Engineer: Which surface does this nanobody cover on its target, an invasion protein from Phyllobacteriaceae?

Target sequence: MPGGASALSETHGDWTVNCQISGTNKVCSLSHQQFNKRSNQRLLAIELSNKTGEDATGTLALPFGLALAKGVALTVDDQKLDGSLPFRTCQVIGCLVPVAFDANVTPLLKNGTTLKIDAFAADTGQVVTFSIPLNGFSGALARTAELLAN

Starting nanobody: QVQLVESGGGPVEAGGSLRLSCAASGRTSGLQLMAWFRQAPGKEREFLSVLNLRADAASIADSVKGRFTMSRDPAKITVYLQMNGLKPEDTAVYYCAATEFFFSWWFSSPEGYEDWGQGTQVTVSS

Predicted starting complex, target first:
Amino acid sequence: MPGGASALSETHGDWTVNCQISGTNKVCSLSHQQFNKRSNQRLLAIELSNKTGEDATGTLALPFGLALAKGVALTVDDQKLDGSLPFRTCQVIGCLVPVAFDANVTPLLKNGTTLKIDAFAADTGQVVTFSIPLNGFSGALARTAELLAN
Amino acid sequence: QVQLVESGGGPVEAGGSLRLSCAASGRTSGLQLMAWFRQAPGKEREFLSVLNLRADAASIADSVKGRFTMSRDPAKITVYLQMNGLKPEDTAVYYCAATEFFFSWWFSSPEGYEDWGQGTQVTVSS
Repeated sequence: MPGGASALSETHGDWTVNCQISGTNKVCSLSHQQFNKRSNQRLLAIELSNKTGEDATGTLALPFGLALAKGVALTVDDQKLDGSLPFRTCQVIGCLVPVAFDANVTPLLKNGTTLKIDAFAADTGQVVTFSIPLNGFSGALARTAELLAN
Repeated sequence: QVQLVESGGGPVEAGGSLRLSCAASGRTSGLQLMAWFRQAPGKEREFLSVLNLRADAASIADSVKGRFTMSRDPAKITVYLQMNGLKPEDTAVYYCAATEFFFSWWFSSPEGYEDWGQGTQVTVSS
């Protein structure tokens, strides 16, 4: 895809590395998206950026119909991460949750298989679980950091 | 609350150039993207360009690539759209937009932007 500046997109398993390059400045991120295969409607998306490969921050987009006041809980395989994360706002693409994975959590994601996201349905109160595969996450994170360092 | 003020529009002859500017004020520290859109009469808003404020990296729509470029003032939250080789088809209201959120696949959609300017009219005569 052409841009006014150079752009890069690389697939690492279930994750994609994207960079925008303008002169000597680069912004790189890694992302994952899921779609309903019947409706082709987006079920979730996550976009993360990092500086050193030891942390990652970004935004999670989840579908409408969730109990926003209850936030979400994250689990990597069998390890539940602390606290619930609050929703910030909703846009056309979904309801947005800021995420921050520090150096204590990032190794779990790099070595893990699945990031689970537990939310609550607004109408029933039942738990709704989303699963993000971590296949390719470690490679994508390392590649993103490598691209920013050079 | 981010306030965006566009300027630099006006009449211009075909083949001419204009430089639009958009100054952002208010709570700007969280902004990640600033973008230019335009809306011709009877048409939907059209994405033109986006600048990632943290990397000073721009992406330009194919329809105007080679003629339009986007840049920023490094000292202020002000972005510019340099428009060269203007055509009557470029006649539109040009809007500046901004957001705190970045998704690499969503930045060209008007729905991804929370803050909008009032627009500046560009009229290209033949």

Analyst: A face made mostly of strands. The binder's CDR2 loop sits by target Val27, while CDR3 spreads over target Glu47, Thr59, Ile93 and Leu96. All structures and outcomes here are computed, not measured. Numbering runs sequentially along each chain, without an antibody scheme.

Engineer: What does A55D+D56Q+F103R+W105L do?

Analyst: It comes out far behind the start in the prediction. Binder Phe103 originally covers target Ala61, Ile93 and Leu96, and Trp105 also reaches Ile93. Charge and lost aromatic surface probably suit that greasy patch poorly, but the candidate has no reliable pose, and the CDR2 swaps could contribute. The start remains the working design.

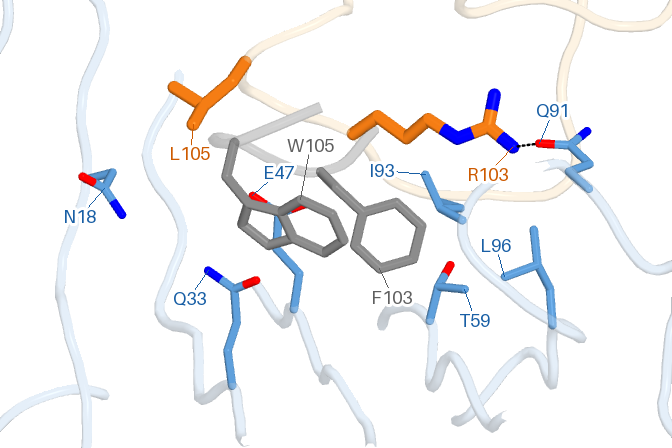
F103R+W105L, old side chains gray and new ones orange, with target residues including Glu47, Ile93 and Leu96 in blue. Only one of the repeated predictions is pictured each time, with dashes for its possible hydrogen bonds; the text follows the consensus of the predictions, so the two can differ.

Engineer: And A55V+F101V?

Analyst: This candidate falls behind, and its placement is uncertain. Binder Phe101 lies against target Arg88, Thr89 and Leu96, which valine may be too short to span. Enlarging binder Ala55 beside target Val27 could also cost something.

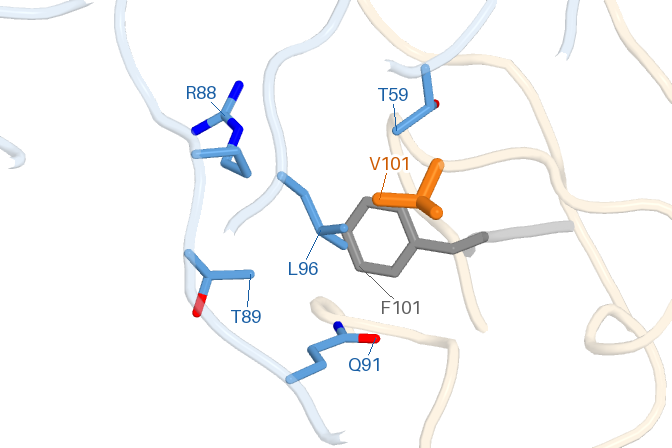
F101V near target Arg88, Thr89 and Leu96.

Engineer: How about N52L+A57S+A58T+S108Q?

Analyst: The prediction puts it far ahead, making it the working design. Binder Ala57 only grazes the target, whereas Ser57 hydrogen-bonds to the backbone of target Lys26. Binder Leu52 keeps the contact with target Val27, and Thr58 and Gln108 touch lightly. Elsewhere, binder Gln32 gains a bond to target Thr59, and binder Ser59 meets target Gln20 and Val27. CDR2 seems better seated, though no swap is isolated.

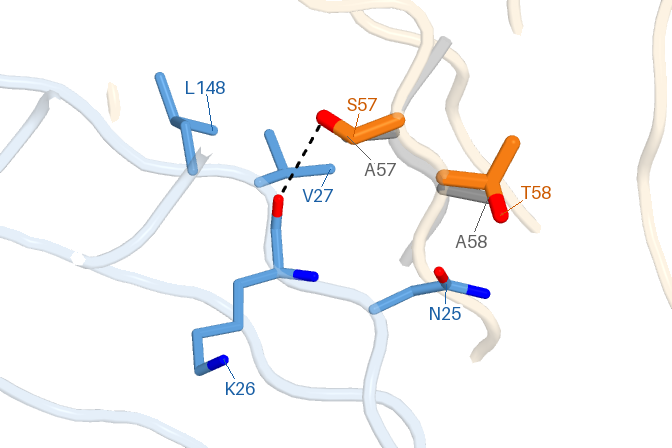
A57S+A58T by target Asn25, Lys26 and Val27, with the old binder laid onto the new pose.

Engineer: What happens with Q32H+L52R+R54Y+S57A?

Analyst: It lands far behind the working design. Binder His32 loses the bond to target Thr59, and Ala57 cannot make serine's bond to target Lys26. Binder Arg54 has a salt bridge to target Asp55 and a bond to target Thr57; tyrosine instead leans on target Lys51. Those polar losses plausibly outweigh the new CDR3 contacts.

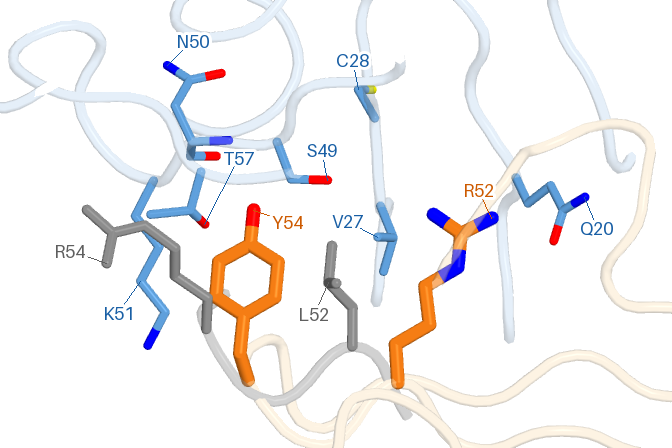
R54Y+L52R near target Val27, Lys51 and Thr57.

Engineer: Where does S59P+F102L+S104N end up?

Analyst: Far behind, with no dependable structure. In the working design, binder Ser104 hydrogen-bonds to target Asn18 and Glu47, and Phe102 rests on target Val27 and Ser29. Both fits may suffer, while proline could distort the binder's backbone beside target Gln20.

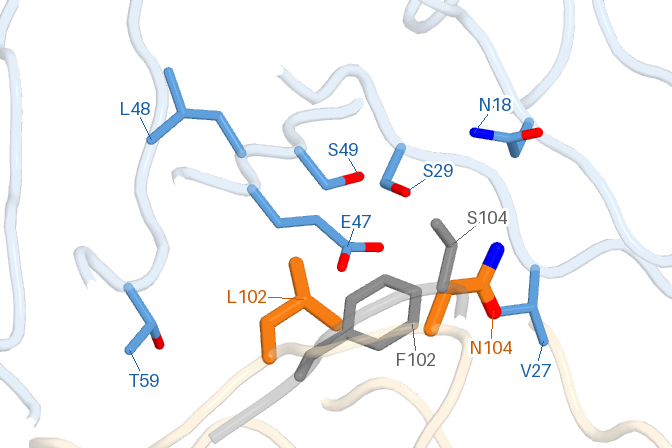
F102L+S104N among target Asn18, Val27, Ser29 and Glu47.

Engineer: And Q32M+S57G+F101P+F103Y?

Analyst: It also comes out far behind, and cannot be placed with confidence. The binder side chains that bond to target Thr59 and Lys26 are gone, as is the ring against target Arg88. Tyrosine at binder 103 would add a hydroxyl near a largely nonpolar patch. Any of these could matter.

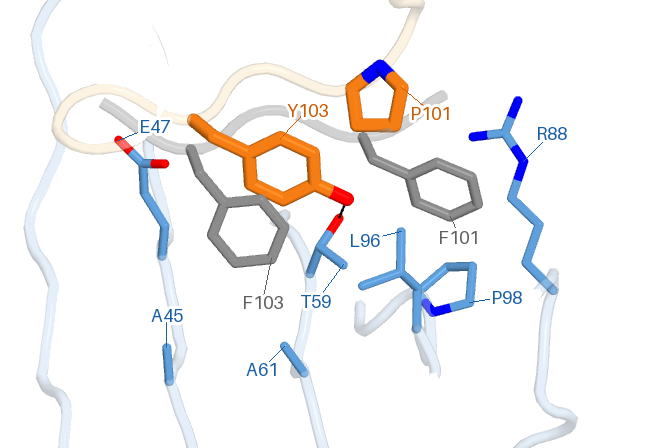
F103Y+F101P by target Ala61, Arg88 and Leu96.

Engineer: What about F102T alone?

Analyst: That one swap drops the design far behind in the prediction. No trustworthy pose emerges, but small, branched threonine presumably cannot replace the broad ring over target Val27 and Ser29.

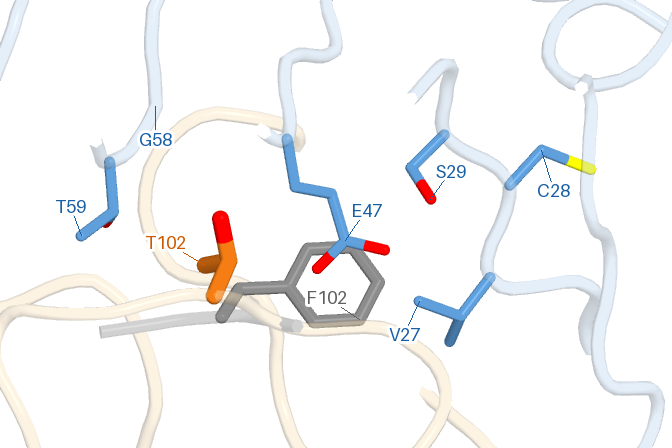
F102T beside target Val27, Cys28 and Ser29.

Engineer: How does F101W+F102W fare?

Analyst: It finishes far behind, without a settled pose. Binder Phe101 fits among target Thr59, Arg88, Thr89 and Leu96, and Phe102 against target Val27 and Ser29. Being aromatic is apparently not enough; tryptophan may be too bulky at either site or both.

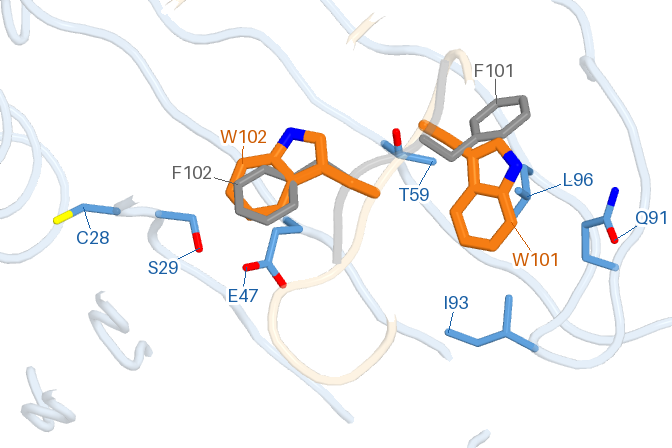
F101W+F102W near target Ser29, Thr59 and Leu96.

Engineer: And L52F+W106R+Q108S?

Analyst: Far behind again, with the new contacts unclear. Binder Trp106 lies along target Gln91 and Ile93, where arginine would introduce a charge. Phenylalanine at binder 52 might crowd target Val27, while binder Gln108 has only a faint contact with target Gln20 to lose.

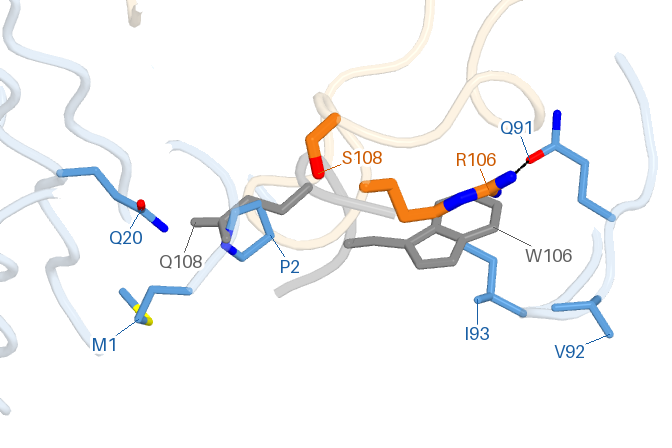
W106R+Q108S near target Gln20, Gln91 and Ile93.

Engineer: What comes of V50L+S57R+F103N?

Analyst: This candidate comes out behind, in a different pose. Binder Asn103 merely brushes target Glu47 and Thr59, giving up phenylalanine's broad nonpolar contact. Binder Arg57 bonds to target Gln20 instead of Lys26, and Leu50 makes no lasting contact. The missing ring is a plausible cause, though the shifted pose complicates attribution.

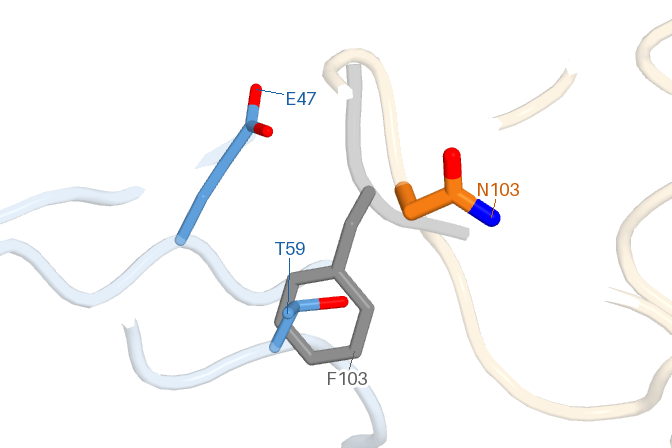
F103N by target Glu47 and Thr59, with the old binder laid onto the new pose.

Engineer: What does S104G do by itself?

Analyst: It leaves the design far behind, with no convincing placement. Glycine removes the hydroxyl at a position that bonds to target Asn18 and Glu47. It also adds flexibility, which may unsettle the binder's backbone bond to Glu47.

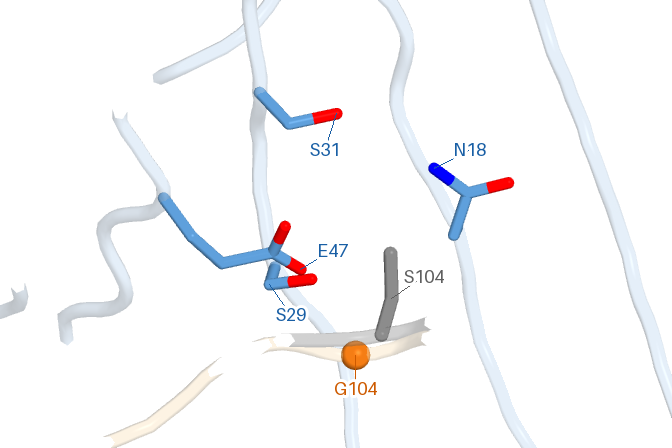
S104G near target Asn18, Ser31 and Glu47.

Engineer: And S104Y+F107V?

Analyst: That pair comes out ahead in the prediction and is carried forward. Binder Tyr104 gives up serine's side-chain bonds but lies against target Asn18 and Glu47, keeping the backbone bond to Glu47 and adding one to target Gln20. So covering this polar surface may substitute for serine's bonds. Binder Val107 still contacts Gln20, while binder Leu52 reaches target Leu148 and Thr58 gains a backbone bond with target Lys26. The swaps' contributions cannot be separated.

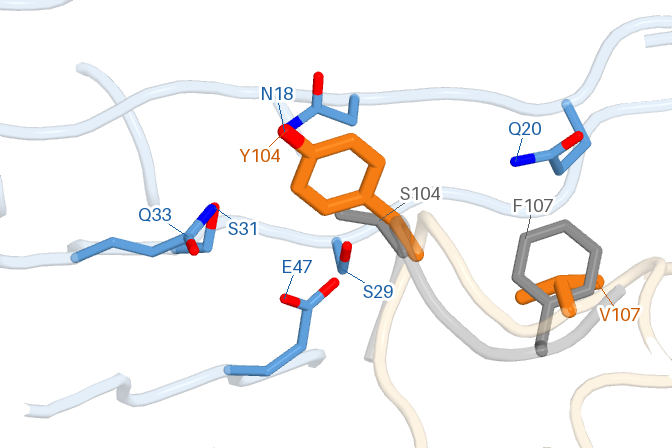
S104Y+F107V by target Asn18, Gln20 and Glu47.

Engineer: How about S57N?

Analyst: It moves ahead and becomes the working design. Binder Asn57 keeps the bond to the backbone of target Lys26, and also touches target Leu148 and bonds to its backbone. The longer amide appears to bridge strand and helix, although some contacts go elsewhere, including binder Thr58's backbone bond.

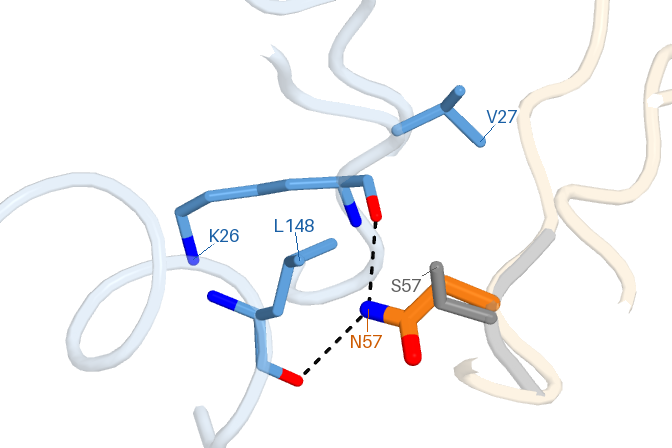
S57N with target Lys26, Val27 and Leu148.

Engineer: What about S29K+N57A+T58A+Y104S?

Analyst: The prediction places it far behind. Binder Ala57 touches target Val27 but loses both bonds, to Lys26 and Leu148. Binder Ser104 regains a side-chain bond to target Glu47 while losing tyrosine's contact with target Ser31. Binder position 29 makes no stable contact either way and 58 stays peripheral, so 57 and 104 are the likelier causes.

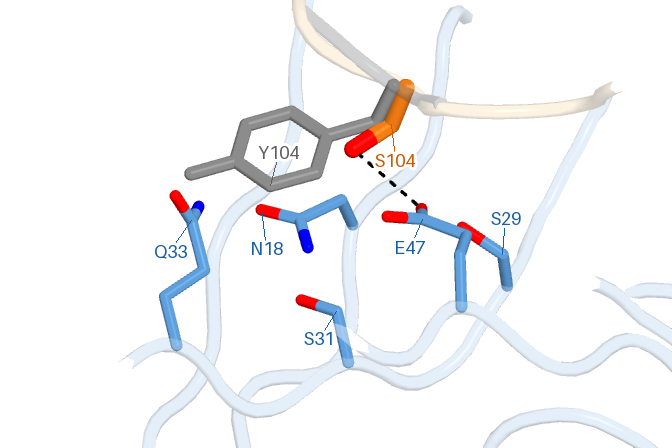
Y104S near target Asn18, Ser31 and Glu47.

Engineer: And N57S+F102Y+W106L?

Analyst: It comes out ahead, and all three swaps enter the working design. Binder Tyr102 keeps phenylalanine's contacts and adds hydrogen bonds to the backbone of target Cys28 and Ser29, a good use for a hydroxyl. Binder Ser57 lets go of target Leu148, and Leu106 only skims target Ile93 where tryptophan touches Val92. Tyrosine may offset those losses, but it is not isolated, and binder Ser59 and Asp62 also gain bonds.

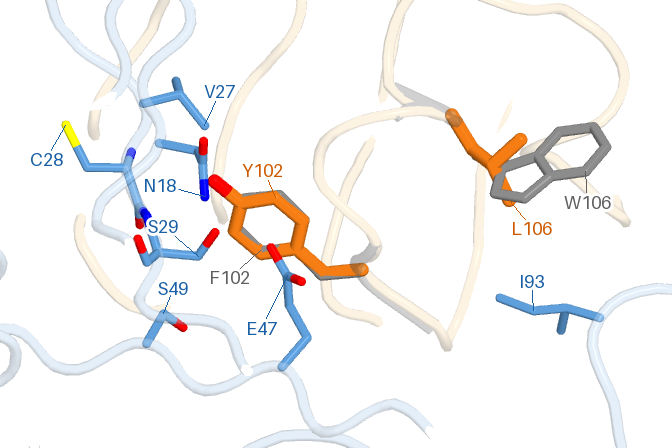
F102Y+W106L with target Cys28, Ser29 and Ile93.

Engineer: Where does A55G+T58P+F101L+Y104N land?

Analyst: Far behind, with no credible pose. Smaller side chains replace binder Ala55 against target Leu148, Phe101 against target Arg88 and Leu96, and Tyr104, which now also bonds to target Gln33. Lost coverage could explain it, as could glycine and proline reshaping CDR2.

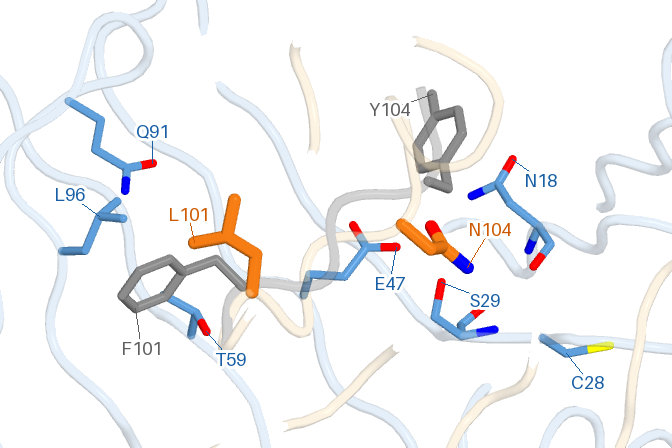
F101L+Y104N near target Asn18, Glu47 and Leu96, with the variant laid onto the earlier design's pose.

Engineer: How does A55M+V107N do?

Analyst: It falls far behind, and its geometry is uncertain. Methionine may not fit where binder Ala55 meets target Leu148. At binder 107, both phenylalanine and valine rest against target Gln20, and polar asparagine may serve less well.

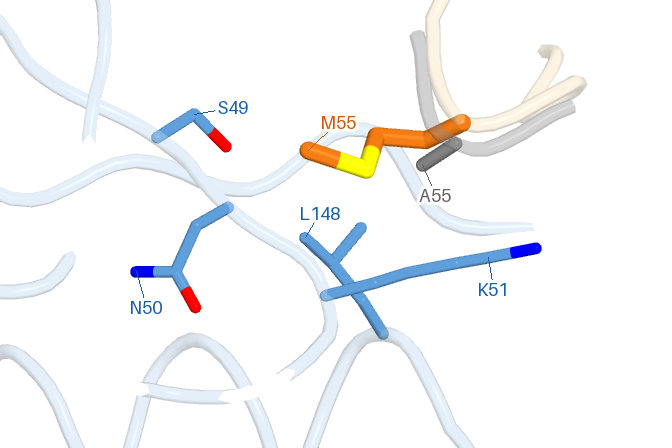
A55M beside target Lys51 and Leu148.

Engineer: And R27E+T58A+F101L+W105E?

Analyst: This one comes out far behind in the prediction. The charges look helpful: binder Arg27 no longer sits near the like-charged target Arg88, and binder Glu105 forms a salt bridge with target Arg42. However, tryptophan's contacts with target Gln33 and Ile93 vanish, and binder Leu101 loses target Thr89 and Gln91 while gaining Pro98. Framework contacts with target Gly4 also go. The lost surface probably outweighs the better charge pairing.

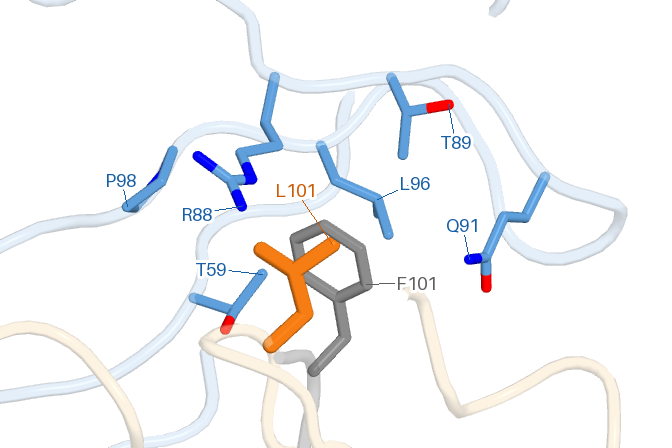
F101L among target Arg88, Thr89, Gln91 and Pro98.

Engineer: Which design is best overall?

Analyst: The one carrying N52L+A57S+A58T+F102Y+S104Y+W106L+F107V+S108Q. It comes out far ahead of the start, with a confidently predicted interface.

Final sequence: QVQLVESGGGPVEAGGSLRLSCAASGRTSGLQLMAWFRQAPGKEREFLSVLLLRADSTSIADSVKGRFTMSRDPAKITVYLQMNGLKPEDTAVYYCAATEFYFYWLVQSPEGYEDWGQGTQVTVSS

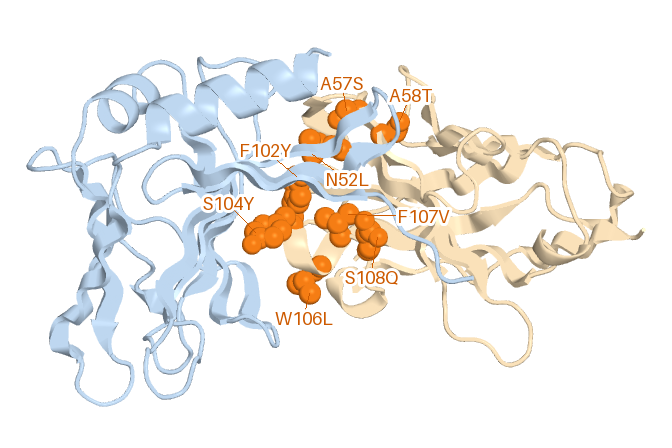
The whole final complex, target pale blue and binder pale orange, with side chains that differ from the start as orange spheres.

Engineer: So what does this target want from a binder?

Analyst: The predictions favor an aromatic run in the binder's CDR3: Phe101 against target Arg88 and Leu96, Phe103 over target Ala61 and Ile93, and Trp105 by target Gln33 and Arg42, though that evidence comes from combined swaps. At binder 102 they favor a six-membered ring, with tyrosine also bonding to the target's backbone. At binder 104, serine or tyrosine suits target Asn18 and Glu47.

In CDR2, they favor leucine at 52 against target Val27, compact alanine at 55, and serine or asparagine at 57 bonding to the backbone of target Lys26, with asparagine ahead in the direct comparison. The clearest swaps to avoid are F102T and S104G. Candidates that shrink or charge the rings at binder 101, 103 or 105 also fall behind in the prediction, even when they gain a salt bridge.